The target is an HTH arsR-type domain-containing protein from Pseudomonadota.

Target sequence: MVKYPASQLDRTFSALVDPTRRAILARLEREPGLSVTEIARPLPLKLPAVMKHLDVLSDAGLIARTKSGRTVSVELVAGPMEEAMAWLRRYERFWSASLDRLADLVEGEEG

Starting nanobody, numbered sequentially along its chain: EVQLVESGGGVVQPGGSLRLSCVASRIIDDDYYMAWYRQTPGNQRDWLATIDDDDDTEYADSVKGRFTVSRDNAKNTVYLQMNSLRPEDTALYYCRDLATFYWGQGTLVTVSS

Here is the predicted structure of the unmutated complex.
């Protein structure tokens, strides 16, 4: 049995609805250890707007800061996405031909 | 652990001035950015000003020309000079270390008409 805290799942999905935040996460997956300014530089946003996005990601636990010597960098934290994926997989049967066949076997034969 | 301590808030008449200070507990290195925000009850924190590691500054339109951000790296301190204060500037003022996401605890500014 899988247990999902409602507030964590809500924060994860809320963080992921925004395309800018998804782009930030994708970049951090490819380039771990970026600073805040490095994350912000290619975005067509002023720094305060980028910080709003980073705050949402951090509150959802999707990023964390890491200190390496004197440098503070931002890292992707995958755990909340893994939990969201687990939640989505509970409904996979509605999108899978194999799950549709299994549902038909159980439900259709019972009449 | 990063600590930021704001000070300098108080009660001032419209048209008056205040200087806020923010003392950081960490050594400020490359890629250091500091910002000032303010918050009124029931609202999100509003960005006011940023100073980067090259001393380049940026301001929100609502405070441009009235507020000036500066820093003293020898003291790990960032300042916000607030001139020509208005009743709508009444708020809790925060500094923020943008590199580490940390906030200060806030200092209250009241501009009474």
């Amino acid at each position: 049995m899988v247990k999902y805290p409602a507030s964590q799942l809500d924060r994860t999905f809320s963080a992921l609805v925004d395309p800018t935040r998804r782009a930030i996460l994708a970049r951090l997956e490819r380039e771990p250890g970026l600073s805040v300014t490095e994350i912000a530089r290619p975005l067509p946003l002023k720094l305060p707007a980028v910080m709003k996005h980073l705050d949402v990601l951090s509150d959802a636990g999707l990023i964390a800061r890491t200190k390496s010597g004197r440098t503070v960098s931002v890292e992707l934290v995958a755990g909340p996405m893994e939990e969201a994926m687990a939640w989505l997989r509970r409904y996979e049967r509605f999108w899978s031909a194999s799950l549709d066949r299994l549902a038909d076997l159980v439900e259709g034969e019972e009449g | 652990e990063v600590q930021l301590v704001e000070s300098g808030g108080g009660v001032v008449q419209p048209g008056g001035s205040l200087r806020l200070s923010c003392v950081a507990s960490r050594i400020i290195d490359d890629d250091y950015y500091m910002a000032w925000y303010r918050q009124t009850p029931g609202n999100q924190r509003d960005w006011l000003a940023t100073i980067d590691d090259d001393d380049d500054t940026e301001y929100a339109d609502s405070v441009k020309g009235r507020f000036t951000v500066s820093r003293d790296n020898a003291k790990n301190t960032v300042y916000l000079q607030m001139n020509s204060l208005r009743p709508e500037d009444t708020a809790l003022y925060y500094c923020r270390d943008l590199a580490t996401f940390y906030w200060g605890q806030g200092t209250l500014v009241t501009v009474s008409s």

All structures and binding effects here are computed estimates, which only experiments could confirm.

## Step 1: I27Q/R96T

The starting design is the first baseline. It has no reliable placement on the target, so its Ile27 (CDR1) and Arg96 (CDR3) have no known partners. True or false: with I27Q/R96T, predicted binding is weaker than the baseline's.

True, it is weaker. The variant cannot be placed either, so no contact explains the loss, and it is set aside.

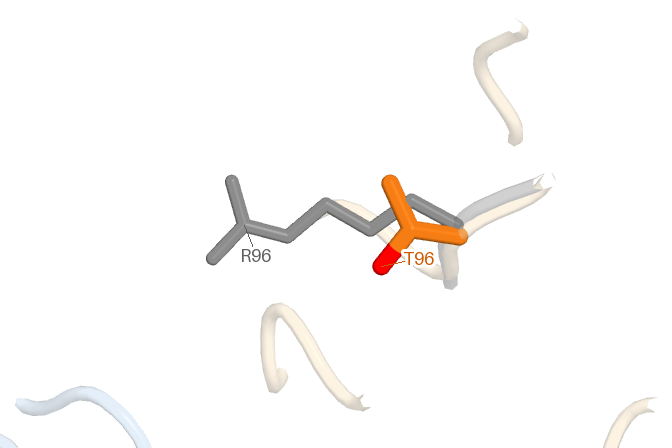
R96T, with the old binder laid onto the new pose and no target residue near enough to draw; close-ups show old side chains gray, new ones orange and target residues blue. Only one of the repeated predictions is pictured each time, with dashes for its possible hydrogen bonds; the text goes by what most predictions agree on, which may be fewer bonds.

## Step 2: L98A/F101Y

The binder's Leu98 and Phe101, both in CDR3, also lack defined contacts. Would L98A/F101Y be a gain or a loss for predicted binding?

A loss. Both substitutions make the loop less hydrophobic, but with the pose still uncertain, it is unclear whether that matters. The baseline stays.

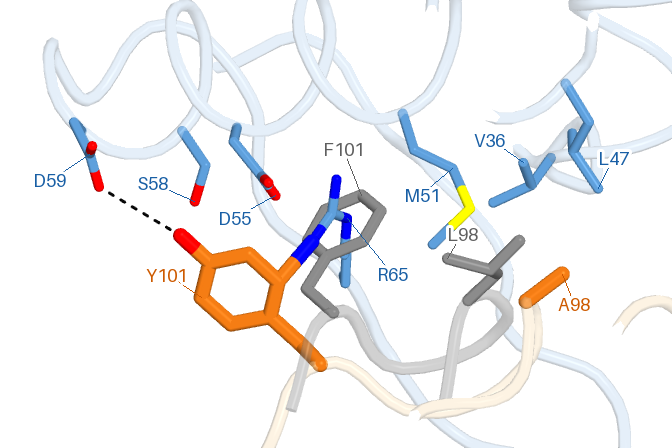
L98A/F101Y with target residues including Val36, Leu47, Met51 and Arg65.

## Step 3: Y33D/F101I

Like Phe101, the binder's Tyr33 in CDR1 has no established partner. What happens to modelled binding when the nanobody carries Y33D/F101I?

It probably deteriorates. Two aromatic rings give way to an acid and a branched side chain, and no dependable pose emerges to show which is responsible. Neither is kept.

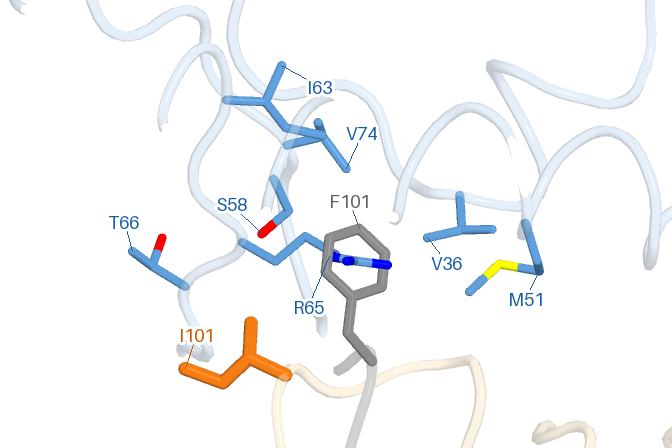
F101I with target residues including Val36, Met51, Ile63 and Arg65.

## Step 4: D31G/T50I

The binder's Asp31 lies in CDR1 and Thr50 in CDR2, their contacts still unknown. Is the D31G/T50I variant predicted to outperform the baseline?

No, it underperforms. Its placement is unresolved, leaving no structural explanation, and the starting design remains the baseline.

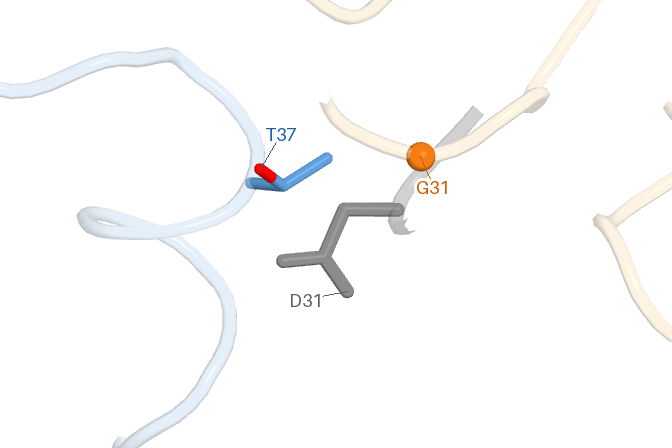
D31G near the target's Thr37, with the old binder laid onto the new pose.

## Step 5: I28D/L98Y

Neither Ile28 in the binder's CDR1 nor Leu98 has an assigned contact. What happens to predicted affinity when I28D/L98Y is introduced?

It rises, and the nanobody now settles into a defined pose. Tyr98 rests against Leu47 and Met51 on a target helix, while Asp28 finds no lasting partner. A broad ring suits those nonpolar side chains, making Tyr98 the likelier contributor, though the pair is not separated. This variant becomes the baseline.

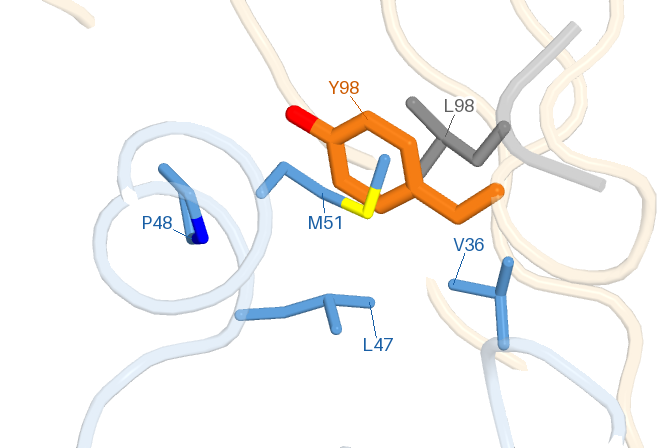
L98Y with the target's Val36, Leu47, Pro48 and Met51.

## Step 6: T50A/R96K

The binder's Thr50 grazes the target's Pro48, and its Arg96 forms a salt bridge with the target's Asp55. True or false: with T50A/R96K, the nanobody is expected to bind less well than the baseline.

True, and by a wide margin. The pose becomes unreliable. Lysine keeps the charge but lacks arginine's reach and flat hydrogen-bonding head, so the bridge may suffer. T50A could also contribute, and both are dropped.

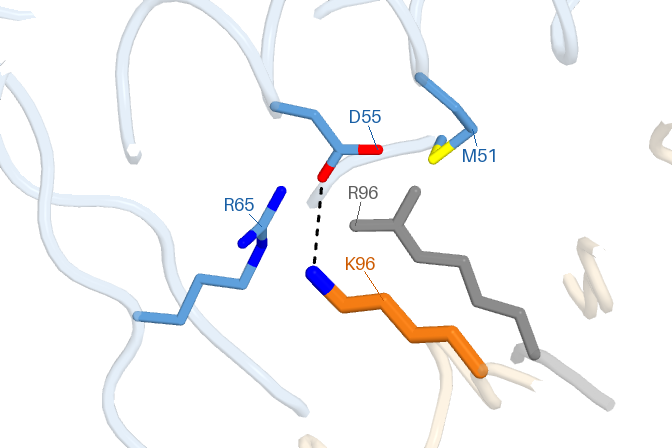
R96K with the target's Met51, Asp55 and Arg65.

## Step 7: A99Y/F101I

The binder's Ala99 brushes the target's Val36 and Val72, while Phe101 nestles among Val36, Met51, Leu54, Ile63 and Arg65. Would A99Y/F101I be a computed gain or loss for binding?

A loss, with no trustworthy pose. Tyrosine may be too bulky for alanine's space, or isoleucine may fit the target's nonpolar patch poorly. The baseline stands.

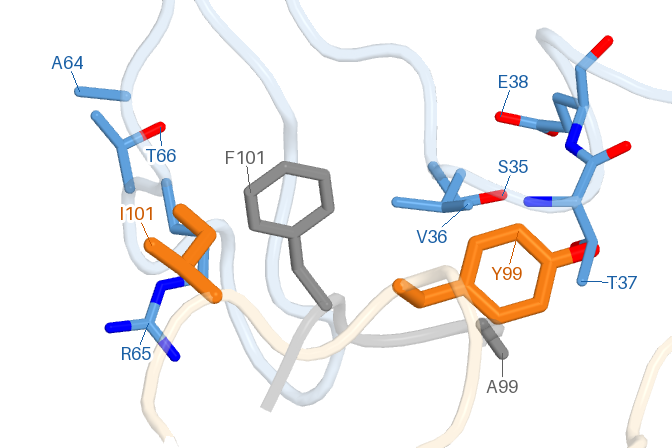
A99Y/F101I, laid onto the earlier pose, with target residues including Val36, Thr37 and Arg65.

## Step 8: Y33I

The binder's Tyr33 leans on the target's Leu47. What happens to predicted binding with Y33I?

It probably improves, and this time a single substitution earns the credit. Ile33 touches the same leucine, so the contacts alone do not explain the gain. A compact aliphatic side chain may simply fit there more comfortably than a ring. Y33I joins the baseline.

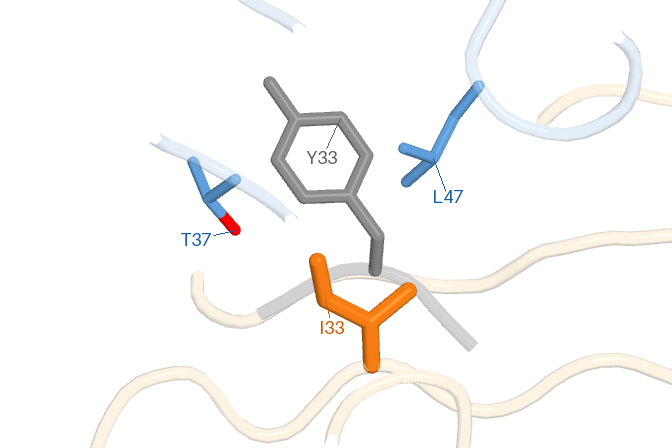
Y33I with the target's Thr37 and Leu47.

## Step 9: R26K/I33Y

In CDR1, Arg26 lightly touches the target's Arg70 and Val72, and Ile33 meets its Leu47. Is R26K/I33Y predicted to outperform the baseline?

No, it underperforms. Lys26 skims only Arg70, while the restored Tyr33 contacts the target's Thr37 as well as Leu47. Undoing the previous gain is the simplest explanation, although R26K may play a part. The baseline keeps Arg26 and Ile33.

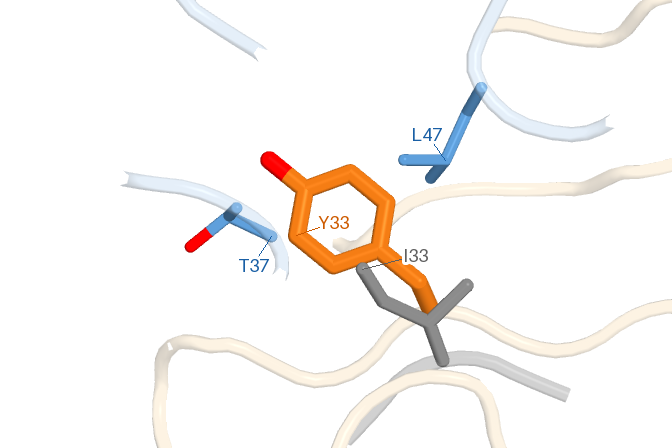
I33Y with the target's Thr37 and Leu47.

## Step 10: D29G/Y98R

The binder's Asp29, in CDR1, forms a salt bridge with the target's Lys67 and lies against Arg70. Tyr98 covers the target's Leu47 and Met51. What happens to modelled affinity with D29G/Y98R?

It falls sharply, and the pose is no longer dependable. Arginine would bring a charge to a greasy surface, while glycine removes the bridge and may loosen the loop. Either could be costly, and neither is retained.

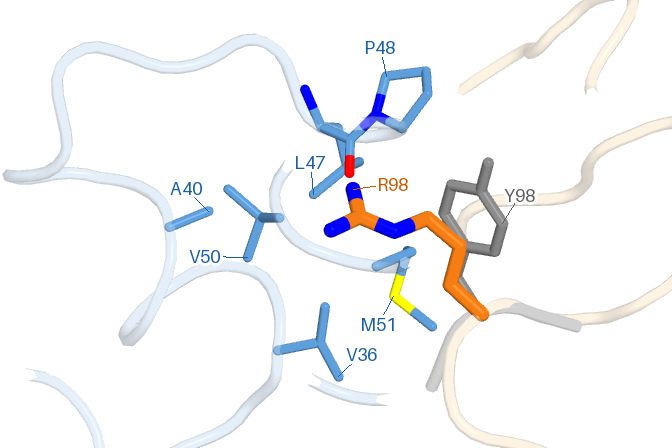
Y98R, laid onto the earlier pose, with target residues including Leu47, Pro48 and Met51.

## Step 11: R26W/Y98W

The binder's Arg26 still grazes the target's Arg70 and Val72, and Tyr98 sits on Leu47 and Met51. True or false: with R26W/Y98W, predicted binding drops below the baseline's.

True, it drops far below. Trp26 presses against the target's Arg70, and Trp98 reaches Val36 in addition to Leu47 and Met51, but the pose shifts. The large rings may gain these contacts by pushing the nanobody out of a better fit. The variant is discarded.

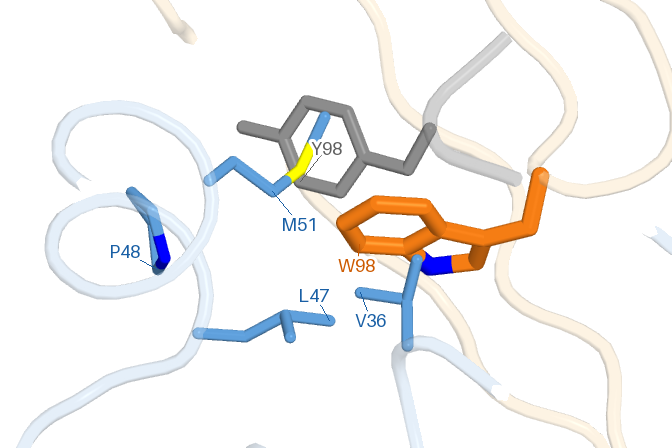
Y98W with the target's Val36, Leu47, Pro48 and Met51.

## Step 12: D31E/E58D

The binder's Asp31 hydrogen-bonds to the target's Ser35. Glu58, in CDR2, lies against the target's Lys46 and forms a salt bridge with it. Would D31E/E58D be a gain or a loss in predicted binding?

A gain, and both substitutions enter the baseline. Asp58 keeps the salt bridge, Glu31 has no consistent contact in this model, and the binder's Asp29 stops resting on the target's Arg70. Both charges are conserved, and these contacts do not account for the improvement.

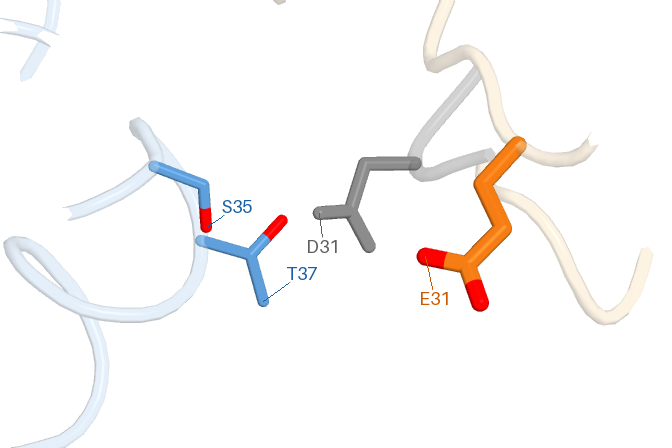
D31E with the target's Ser35 and Thr37.

## Step 13: D29F/D52Y

The binder's Asp29 still pairs with the target's Lys67, while Asp52 in CDR2 has no stable partner. What happens to computed binding when the nanobody carries D29F/D52Y?

It probably stays level. Phe29 gives up the salt bridge and only brushes the target's Arg70, while Tyr52 settles against Leu47. The new packing may offset the lost bridge, or the bridge may be worth little. The baseline is unchanged.

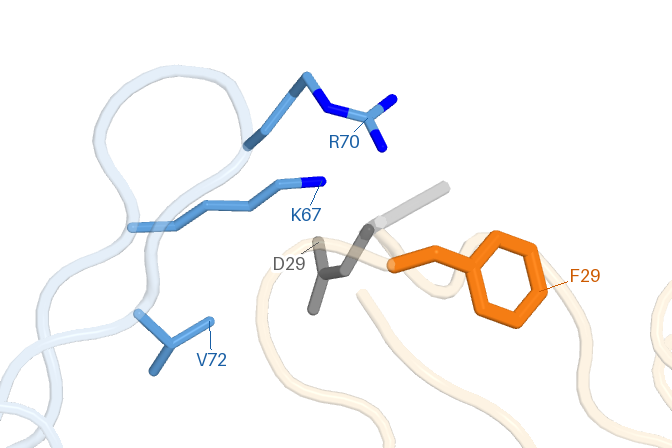
D29F with the target's Lys67, Arg70 and Val72.

## Step 14: Y98M

The binder's Tyr98 continues to cover the target's Leu47 and Met51. Is the Y98M variant expected to outperform the baseline?

No, they perform alike. Met98 meets the same residues. Elsewhere, the binder's Asp29 takes over from Asp30 in packing against the target's Arg70, and its Tyr102 leaves the target's Arg65. This suggests that position 98 needs suitable nonpolar coverage more than a ring or hydroxyl. Tyr98 stays.

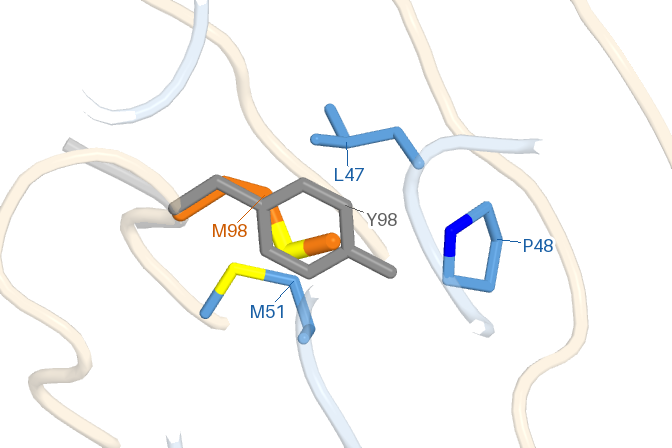
Y98M with the target's Leu47, Pro48 and Met51.

## Step 15: D29F/F101M

The binder's Asp29 bridges to the target's Lys67, and Phe101 contacts the target's Val36, Met51, Leu54, Ser58, Ile63, Arg65 and Val74. What happens to predicted affinity when D29F/F101M is introduced?

It rises, giving a new baseline. Phe29 now lies against Lys67 and Val72 on the target's strands, and Met101 against Met51, Leu54, Asp55 and Arg65. Flexible methionine may adapt to this surface better than a rigid ring. D29F brought no net gain alongside D52Y, which hints at a role for Met101, but Phe29 also sits differently here, so the credit stays with the pair.

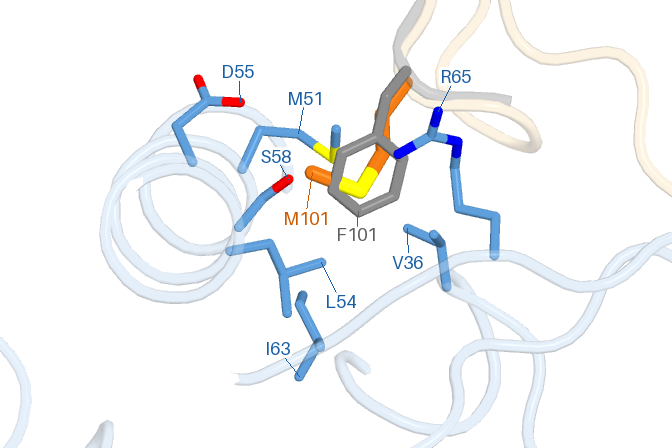
D29F/F101M shown at position 101, with target residues including Met51, Leu54, Asp55 and Arg65.

## Step 16: I33L/R96A

The binder's Ile33 rests on the target's Leu47, and Arg96 holds its salt bridge to the target's Asp55. True or false: with I33L/R96A, modelled binding is weaker than the baseline's.

True, it is much weaker, and the pose becomes uncertain. Alanine cannot form the bridge, which seems a likelier cause than the modest change from isoleucine to leucine. Neither is tested alone, and the baseline holds.

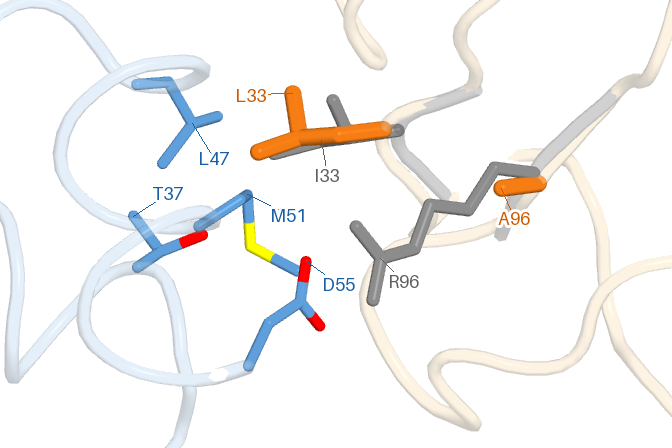
I33L/R96A, laid onto the earlier pose, with the target's Thr37, Leu47, Met51 and Asp55.

## What the predictions favor

The best design is the one from step 15, carrying I28D/D29F/D31E/Y33I/E58D/L98Y/F101M. It is predicted to bind far better than the start, with a confidently modelled interface.

Final sequence: EVQLVESGGGVVQPGGSLRLSCVASRIDFDEYIMAWYRQTPGNQRDWLATIDDDDDTDYADSVKGRFTVSRDNAKNTVYLQMNSLRPEDTALYYCRDYATMYWGQGTLVTVSS

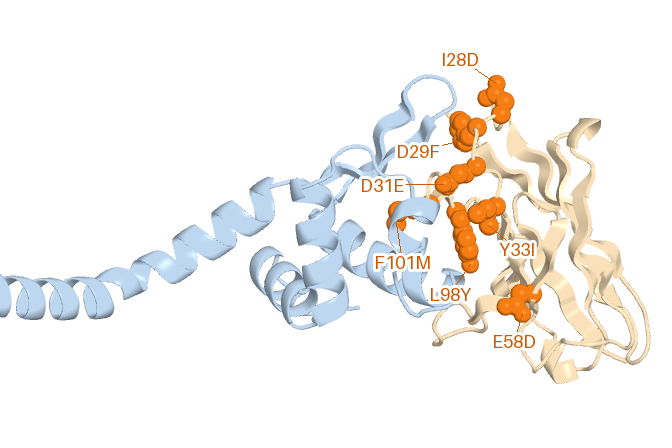
The final complex, with the target pale blue, the binder pale orange and side chains that differ from the start as orange spheres.

The predictions favor well-fitted hydrophobic side chains over the target's Leu47, Met51 and Leu54. On the binder, that means isoleucine over tyrosine at 33, tyrosine or methionine at 98, and methionine at 101, adopted together with Phe29. The framework's Trp47 adds packing against the target's Pro48.

Around this core, the models favor complementary charges: the binder's Arg96 with the target's Asp55, Asp58 with Lys46, and Asp30 with Arg70. Asp30 also hydrogen-bonds to the target's Thr71 and, backbone to backbone, to Arg70. In the final model, the binder's Glu31 hydrogen-bonds to the target's Ser35 and Thr37, and Thr100 makes a backbone hydrogen bond to the target's Arg65. Both Thr100 and Phe29 rest on the target's Val72. The binder's Arg26 remains near the target's like-charged Lys67, a possible weakness.

The changes to avoid all come from paired substitutions, so they are cautions more than rules: replacing the binder's Arg96, even with lysine; alanine, arginine or tryptophan at 98; tyrosine at 99; and isoleucine at 101. In these predictions, a side chain's fit and chemistry count for more than how much of the target it touches.